The site on this lysozyme from Candidatus Liberibacter solanacearum posed a problem of mixed chemistry. Its largely helical surface set leucine, isoleucine, phenylalanine and proline beside a histidine, an arginine and several glutamates, so a binder had to cover nonpolar side chains without stranding polar groups away from water.

The target sequence was: MAITEQQADDLLKRDISKCLSQVFTVSPILIHAGENRISAIGDFVFNLGIGRYRASTLRKCVDAEDWKSASHECKRWVFAGGKKLKGLVARREIEAELLLEN

The starting binder was an antibody Fv: VH: QVQLVQSGAEVKKPGASVKVSCKAFGYTSTNYQMHWVRQAPGQGLEWVGWIFIGSGTTRYAQKFQGRVTMTRDTSISTAYMELSRLRSDDTAVYYCARITFRSGLYFDSWGQGTMVTVSS VL: DIQMTQSPSSVSASVGDRVTIACQASQYISKSLNWYQQRPGKAPQLLIYKASNLASGVPSRFSGSGSGTDFTLTINSLQPEDFATYYCQQSYRSSTTFGGGTKLEIK

Co-folded model of the target and the binder:
């Protein structure tokens, strides 16, 4: 039995689906942005939360479709508890590259 | 699978307003944009704007700023486009067309079109 | 805004011919270029997305190519049902735009 578009949406990923819904509500522009950019911001929000994204300069760059500035802003988010973490640096670098590619 | 059904043809005088509806069948998520694209007789396709169904956020083409309003009613899966202060060069077929995050790059469903004729 | 220039504006061709339609963007759009077919009195229908991917149900005689600013749609072995108007559309920006269209007429 083929699943409907709605069923595929619901099955995509329960946590990622909630994350993507939040992302699209805050930055509807991302519907057009392509899989790479959607994945970058989805990963950012999954990792750091929608609240940080909503309030960020990164969001402003995304909403302006300024992907170069978005990439630079994304790379700034590398601290937890005041410490720069290598894992966050690595994640942000991947996300930053995805923001530059459609 | 997904069908977009638009309201019927309209005949209007210059200066009036028109409101075209587009009802979506077969998809209940609100994570999509409804676009409006018009086509004057014998002419090409012209983008008017989009509304994100989930929040009601809109973006309009510059030439329609101040004259177009897009709204939606999620309880009946319907999007609307209202164009005010109509002129004869607003005569066109108005299409609704959907973009979802899955299609992201193209219109995956189109309505049948609504002819709006503006004449004195 | 990104301007899309389509050429030619019309083409006369016979069944069985090969037809190529060009679309040029005023700035870099990567592969964010789609092609639509529109029959008289009907809504457009997707043919090609992301420059070269065939939409579901589209015959293999249709193909698309290009990246950056220059794109082509090719129809091999033209069939009677292919006489229609073809539009390119950039989806690089949310303020999307269409080419002017190419009307394909039977000779």
């Amino acid at each position: 039995m083929a699943i409907t578009e709605q069923q595929a949406d619901d099955l995509l990923k329960r946590d990622i689906s909630k994350c993507l819904s939040q992302v699209f509500t805050v930055s509807p522009i991302l519907i057009h942005a392509g899989e790479n950019r959607i994945s970058a911001i989805g990963d950012f929000v999954f990792n750091l939360g929608i609240g940080r994204y909503r309030a960020s300069t990164l969001r402003k760059c995304v909403d302006a479709e300024d992907w170069k500035s978005a990439s630079h802003e994304c790379k700034r988010w590398v601290f937890a508890g005041g410490k720069k973490l290598k894992g966050l640096v690595a994640r942000r670098e991947i996300e930053a590259e995805l923001l530059l590619e459609n | 699978q997904v069908q977009l059904v638009q309201s019927g043809a309209e005949v209007k005088k210059p200066g009036a307003s028109v409101k075209v509806s587009c009802k979506a069948f077969g998809y209940t998520s609100t994570n999509y944009q409804m676009h409006w694209v018009r086509q004057a007789p014998g002419q090409g396709l012209e983008w008017v704007g989009w509304i994100f169904i989930g929040s009601g956020t809109t973006r309009y083409a510059q030439k329609f700023q101040g004259r177009v309003t897009m709204t939606r009613d999620t309880s009946i899966s319907t999007a609307y486009m209202e164009l005010s202060r109509l002129r004869s060069d607003d005569t066109a077929v108005y299409y609704c067309a959907r973009i979802t995050f899955r299609s992201g790059l193209y219109f995956d469903s189109w309505g049948q079109g609504t002819m709006v004729t503006v004449s004195s | 805004d990104i301007q899309m220039t389509q050429s030619p504006s019309s083409v006369s061709a016979s069944v069985g011919d090969r037809v190529t339609i060009a679309c040029q963007a005023s700035q870099y759009i990567s592969k964010s270029l789609n092609w639509y077919q529109q029959r008289p009195g009907k809504a457009p229908q997707l043919l090609i997305y992301k420059a070269s991917n065939l939409a579901s149900g589209v015959p293999s005689r249709f193909s698309g190519s290009g990246s950056g600013t220059d794109f082509t749609l090719t129809i091999n072995s033209l069939q009677p049902e292919d006489f229609a108007t073809y539009y390119c559309q950039q989806s690089y920006r949310s303020s999307t735009t269409f080419g002017g269209g190419t009307k394909l007429e039977i000779k």

All structures and outcomes were computed by modelling, and none was confirmed by experiment. Binder residues carry the prefix H: for the heavy chain or L: for the light chain, target residues have no prefix, and numbering is sequential along each chain. Each trial was made from, and compared with, the best design so far, called the parent.

The first trial changed H:isoleucine 99 to asparagine, and predicted binding was weaker. In the parent, this CDR-H3 residue only grazed Ile31 and His32, and the variant could not be placed reliably on the target. A polar amide may have suited the surroundings of Ile31 less well than a hydrocarbon, although such light contacts did not establish the cause.

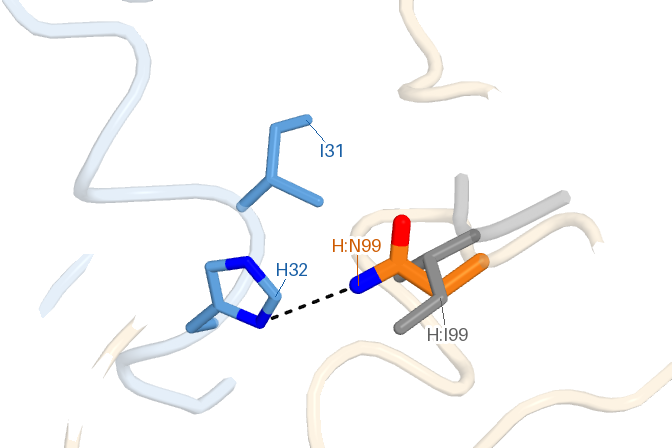
H:isoleucine 99 to asparagine is shown near Ile31 and His32, with the old side chain gray, the new one orange and the target residues blue. In every panel, a dashed line is a polar contact in that particular model; the description keeps to bonds found in a majority of the models.

The second trial combined L:serine 30 to threonine with L:serine 94 to lysine and gave a far poorer predicted binder. L:Ser30 in CDR-L1 had no consistent contact, whereas L:Ser94 in CDR-L3 lay against Ile29 and His32 and hydrogen-bonded to Glu65 through both backbone and side chain. The variant had no dependable binding position. Lysine might seem a natural partner for a glutamate, but it may have been too long for the space that serine occupied.

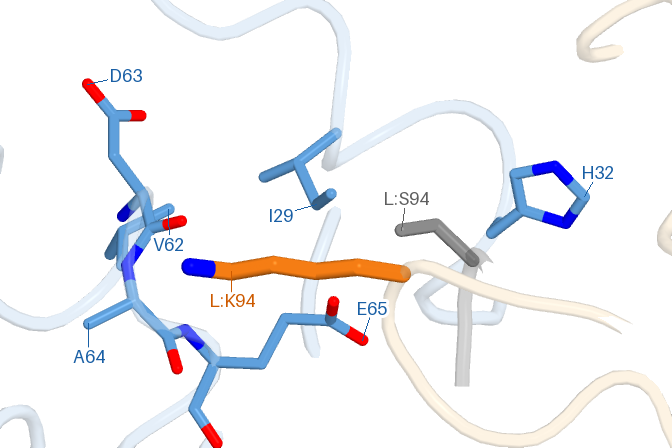
L:serine 94 to lysine is overlaid on the parent's pose near Ile29, His32, Asp63 and Glu65.

In the third trial, H:tyrosine 27 to phenylalanine, H:leucine 105 to methionine and L:serine 94 to leucine were together expected to hurt binding. H:Tyr27 had made no lasting contact, and H:Leu105 had brushed His32, Gly34 and Asn102. The new complex was too uncertain to interpret. Loss of the L:Ser94 hydroxyl that bonded to Glu65 was a plausible cause, but the heavy-chain substitutions could also have contributed.

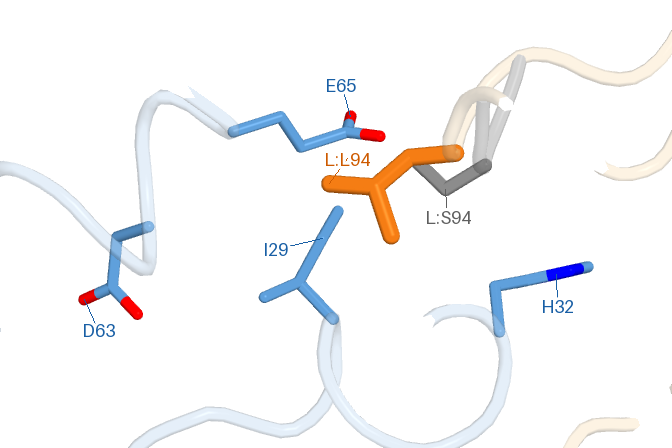
L:serine 94 to leucine is overlaid on the parent's pose beside Ile29, His32, Asp63 and Glu65.

The fourth trial changed H:phenylalanine 101 to leucine, and predicted binding was much weaker. This CDR-H3 ring had rested on Leu12 and Phe24, and without it no convincing complex emerged. Since leucine is also hydrophobic, the result suggested that this patch needed the reach or flat face of an aromatic ring.

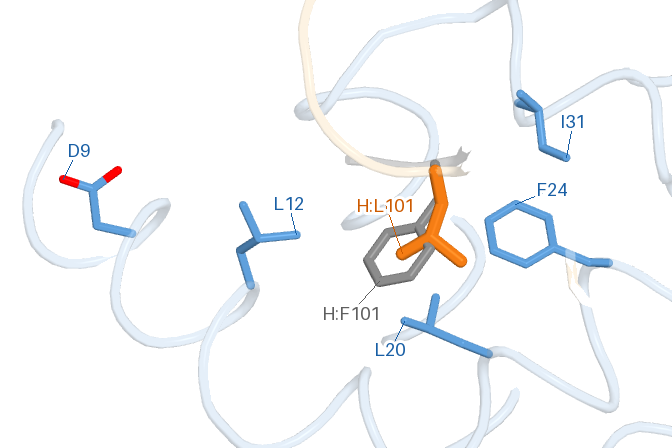
H:phenylalanine 101 to leucine is shown with Leu12, Leu20, Phe24 and Ile31.

The fifth trial joined H:phenylalanine 52 to serine, L:serine 30 to tyrosine and L:arginine 93 to leucine, producing a much poorer predicted binder. H:Phe52 in CDR-H2 had covered Phe24, Pro28 and Ile31, while L:Arg93 had lain along Glu65 and hydrogen-bonded to its backbone. The variant's placement was unresolved. Serine offers little nonpolar surface and a leucine side chain cannot donate a hydrogen bond, so two parts of the interface may have suffered at once.

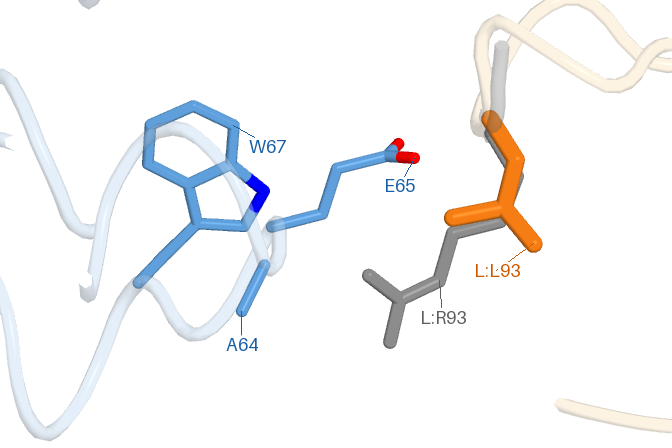
L:arginine 93 to leucine is superimposed on the parent's pose near Ala64, Glu65 and Trp67.

In the sixth trial, H:glycine 104 to arginine was expected to hurt binding. The glycine, in CDR-H3, had made marginal contact with Ile31 and His32, and no trustworthy arrangement was found for the variant. A long, charged side chain may have been hard to accommodate where the loop approached the target.

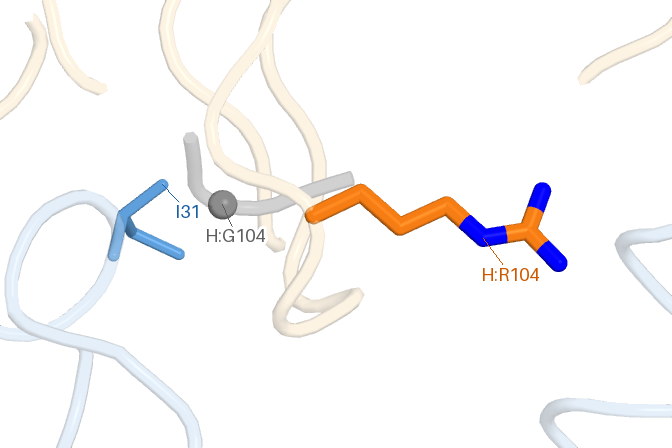
H:glycine 104 to arginine is superimposed on the parent's pose beside Ile31.

The seventh trial paired H:asparagine 31 to threonine with L:serine 94 to methionine, and predicted binding was far weaker. H:Asn31 in CDR-H1 had leaned on Phe24, and the variant's contacts could not be assigned. Methionine, like lysine and leucine, lacked the compact hydroxyl group of L:Ser94. The pattern pointed to a preference for serine there, although none of these three replacements was made alone.

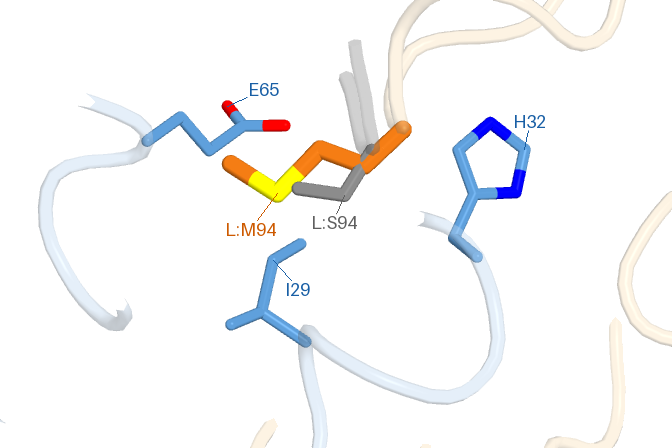
L:serine 94 to methionine is shown with Ile29, His32 and Glu65.

The eighth trial changed L:tyrosine 92 to glutamine and left predicted binding essentially unchanged. The tyrosine had only skimmed Glu65, and the glutamine made similarly faint contact with His32 and Glu65. This CDR-L3 side chain apparently contributed little in either form, and the starting design remained the parent.

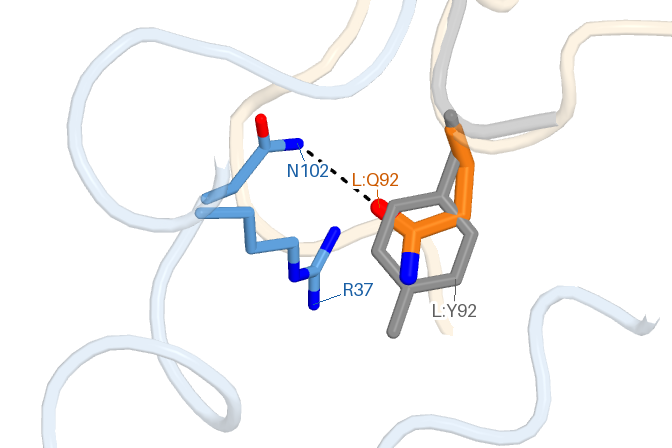
L:tyrosine 92 to glutamine is shown with Arg37 and Asn102.

In the ninth trial, L:serine 32 to tyrosine gave a better predicted binder. This CDR-L1 position gave up a hydrogen bond to Asn102 for glancing contacts with Arg37 and Glu101. The larger side chain may have covered this polar edge more fully, but the contacts alone did not explain the gain. The variant became the parent.

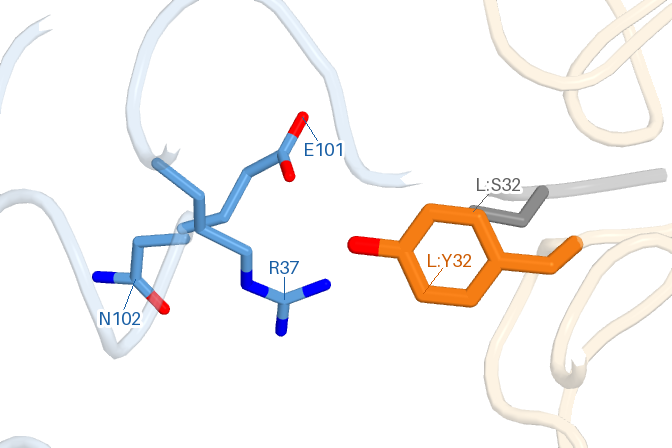
L:serine 32 to tyrosine is shown near Arg37, Glu101 and Asn102.

The tenth trial combined H:asparagine 31 to leucine with H:serine 55 to asparagine, and predicted binding was stronger. In the current parent, H:Asn31 hydrogen-bonded to Ser21 and touched Phe24; leucine lost that bond but packed against both residues. In CDR-H2, H:Ser55 had scarcely reached Thr25 and Pro28, whereas the longer asparagine formed a hydrogen bond to the Thr25 backbone. Nonpolar cover for Phe24, the new bond, or both could have accounted for the result. Both substitutions were carried forward.

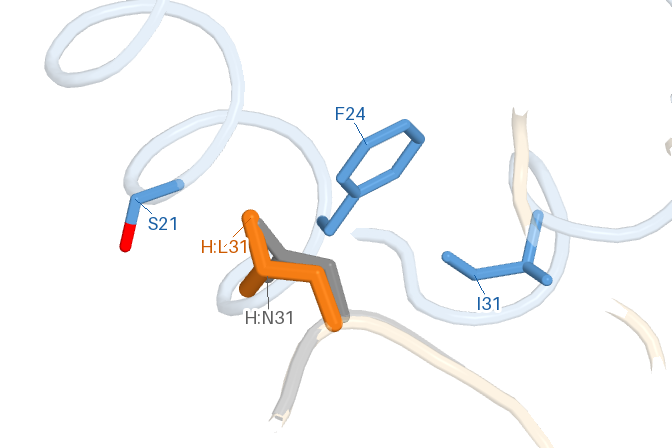
H:asparagine 31 to leucine is shown beside the target's Ser21, Phe24 and Ile31.

In the eleventh trial, H:glutamine 33 to tyrosine and H:phenylalanine 52 to tryptophan were together expected to hurt binding severely. H:Gln33 in CDR-H1 had hydrogen-bonded to the Pro28 backbone and contacted Ile31, two residues that H:Phe52 also touched. The variant was not docked with any certainty. Enlarging two side chains that faced the same stretch of helix probably crowded it.

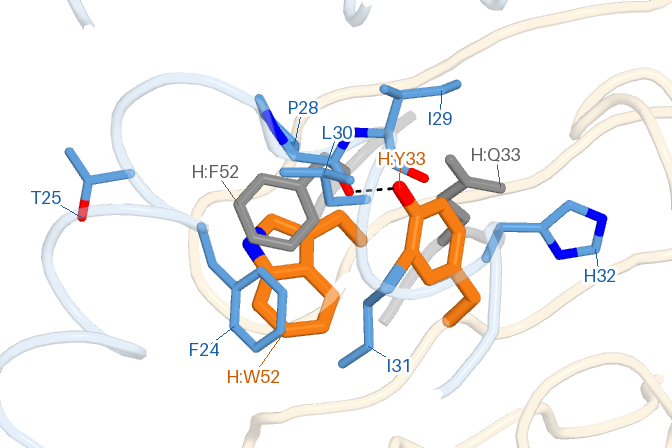
H:phenylalanine 52 to tryptophan and H:glutamine 33 to tyrosine are shown with Phe24, Pro28, Ile31 and His32.

The twelfth trial changed H:glutamine 33 to methionine, and predicted binding stayed about level. Methionine lost the bond to Pro28 but lay against both Ile31 and His32. Elsewhere, H:Trp50 lost its packing against Pro28, as did L:Ser94 against Ile29. Gains and losses seemed to balance, implying that the glutamine's hydrogen bond was replaceable. The parent was retained.

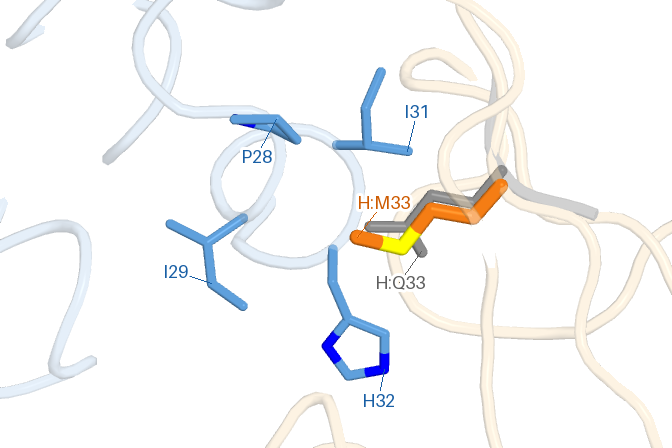
H:glutamine 33 to methionine is shown near Pro28, Ile29, Ile31 and His32.

The thirteenth trial brought together H:glutamine 33 to alanine, H:phenylalanine 101 to tyrosine and H:glycine 104 to proline, yielding a better predicted binder. H:Ala33 gave up the Pro28 bond and only grazed Ile31 and His32. H:Tyr101 kept an aromatic ring on Phe24 and met Leu20, where the parent's phenylalanine had met Ile31. H:Pro104 settled against Gly34, Glu35 and Ile38, a surface that glycine had not engaged.

The surrounding contacts shifted too. H:His35 gained a hydrogen bond to His32, and H:Trp50 gained packing against Ile29 and His32. Meanwhile H:Arg59 lost its salt bridge with Glu65, and the backbones of L:Ser91 and L:Arg93 lost their bonds to His32. Alanine may have made room around His32 while proline stiffened CDR-H3, but their contributions and that of tyrosine could not be separated. All three substitutions passed into the parent.

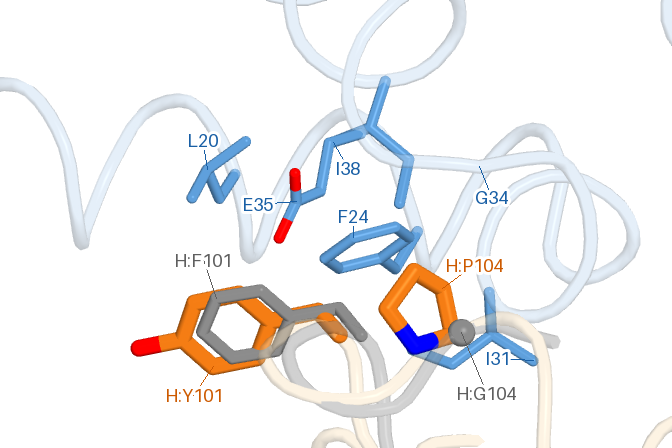
H:phenylalanine 101 to tyrosine and H:glycine 104 to proline are shown with Leu20, Phe24, Gly34, Glu35 and Ile38.

The fourth and fifth letters aside, the fourteenth trial combined H:alanine 33 to tryptophan, H:tryptophan 50 to glutamine and H:phenylalanine 52 to isoleucine, and predicted binding was much weaker. The two CDR-H2 rings had jointly covered Phe24, Pro28, Ile29, Ile31 and His32, and the variant had no well-defined position on the target. Removing that cover, forcing a large ring into the alanine's place, or both could have been responsible.

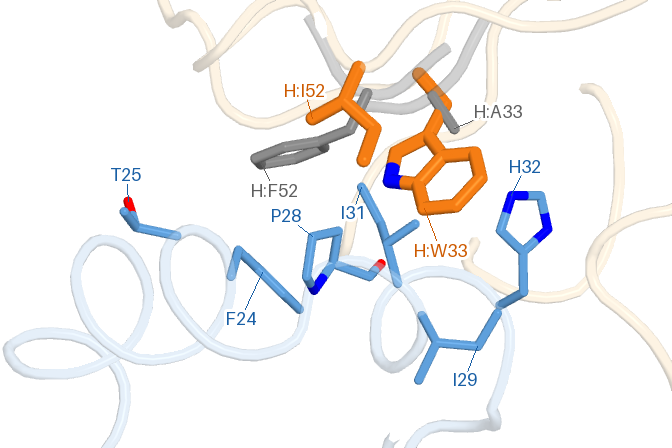
H:phenylalanine 52 to isoleucine and H:alanine 33 to tryptophan are shown near Phe24, Pro28, Ile29, Ile31 and His32.

In the fifteenth trial, H:phenylalanine 52 to alanine gave a poorer predicted binder. Alanine kept the contact with Pro28 but no longer reached Phe24 or Ile31. H:Trp50 also came away from Pro28, and H:Pro104 from Glu35 and Ile38. New hydrogen bonds from H:Arg59 to the Asp63 backbone and from L:Ser94 to Glu65 did not compensate. This single substitution suggested that the ring both covered nonpolar surface and helped seat the other heavy-chain contacts.

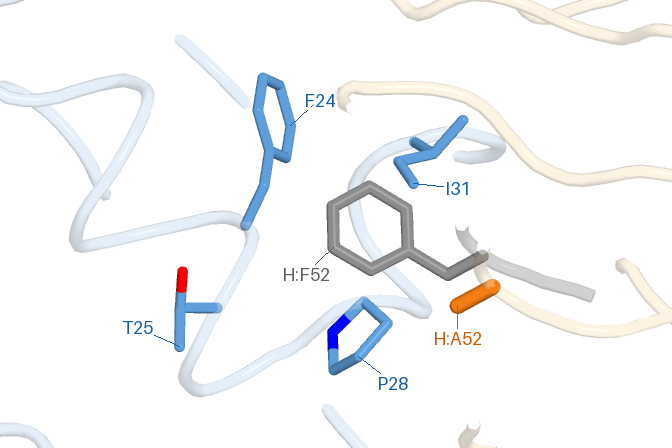
H:phenylalanine 52 to alanine is shown with Phe24, Thr25, Pro28 and Ile31.

The best design overall came from the thirteenth trial. It was a far better predicted binder than the start, had a confidently modelled interface, and carried the new residues H:Leu31, H:Ala33, H:Asn55, H:Tyr101, H:Pro104 and L:Tyr32.

Its sequence was: VH: QVQLVQSGAEVKKPGASVKVSCKAFGYTSTLYAMHWVRQAPGQGLEWVGWIFIGNGTTRYAQKFQGRVTMTRDTSISTAYMELSRLRSDDTAVYYCARITYRSPLYFDSWGQGTMVTVSS VL: DIQMTQSPSSVSASVGDRVTIACQASQYISKYLNWYQQRPGKAPQLLIYKASNLASGVPSRFSGSGSGTDFTLTINSLQPEDFATYYCQQSYRSSTTFGGGTKLEIK

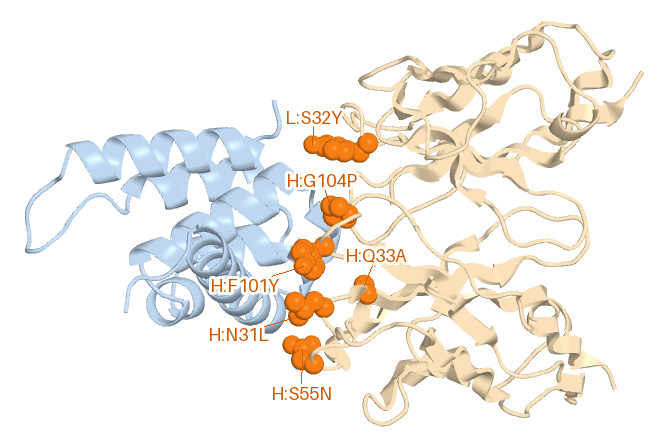
The whole final complex is shown with the target pale blue, the binder pale orange and the side chains that differ from the start as orange spheres.

Against this target, the predictions favored aromatic cover for the helical surface from Leu20 to His32, supplied by H:Trp50, H:Phe52 and H:Tyr101. Single substitutions supported the rings at H:52 and H:101, along with the nonpolar H:Ile99 next to His32. Around that core, combined substitutions favored leucine at H:31 against Phe24, a small residue at H:33, an amide at H:55 for the Thr25 backbone, and proline at H:104 against Gly34, Glu35 and Ile38. Tyrosine was preferred to serine at L:32. In the best model, H:His35 gave His32 a hydrogen-bonding partner, while L:Arg93 and the compact L:Ser94 met Glu65. The predictions disfavored removing the central rings, placing asparagine at H:99 or arginine at H:104, and, on the less direct evidence of combined trials, putting large aromatics at H:33 or longer side chains at L:94.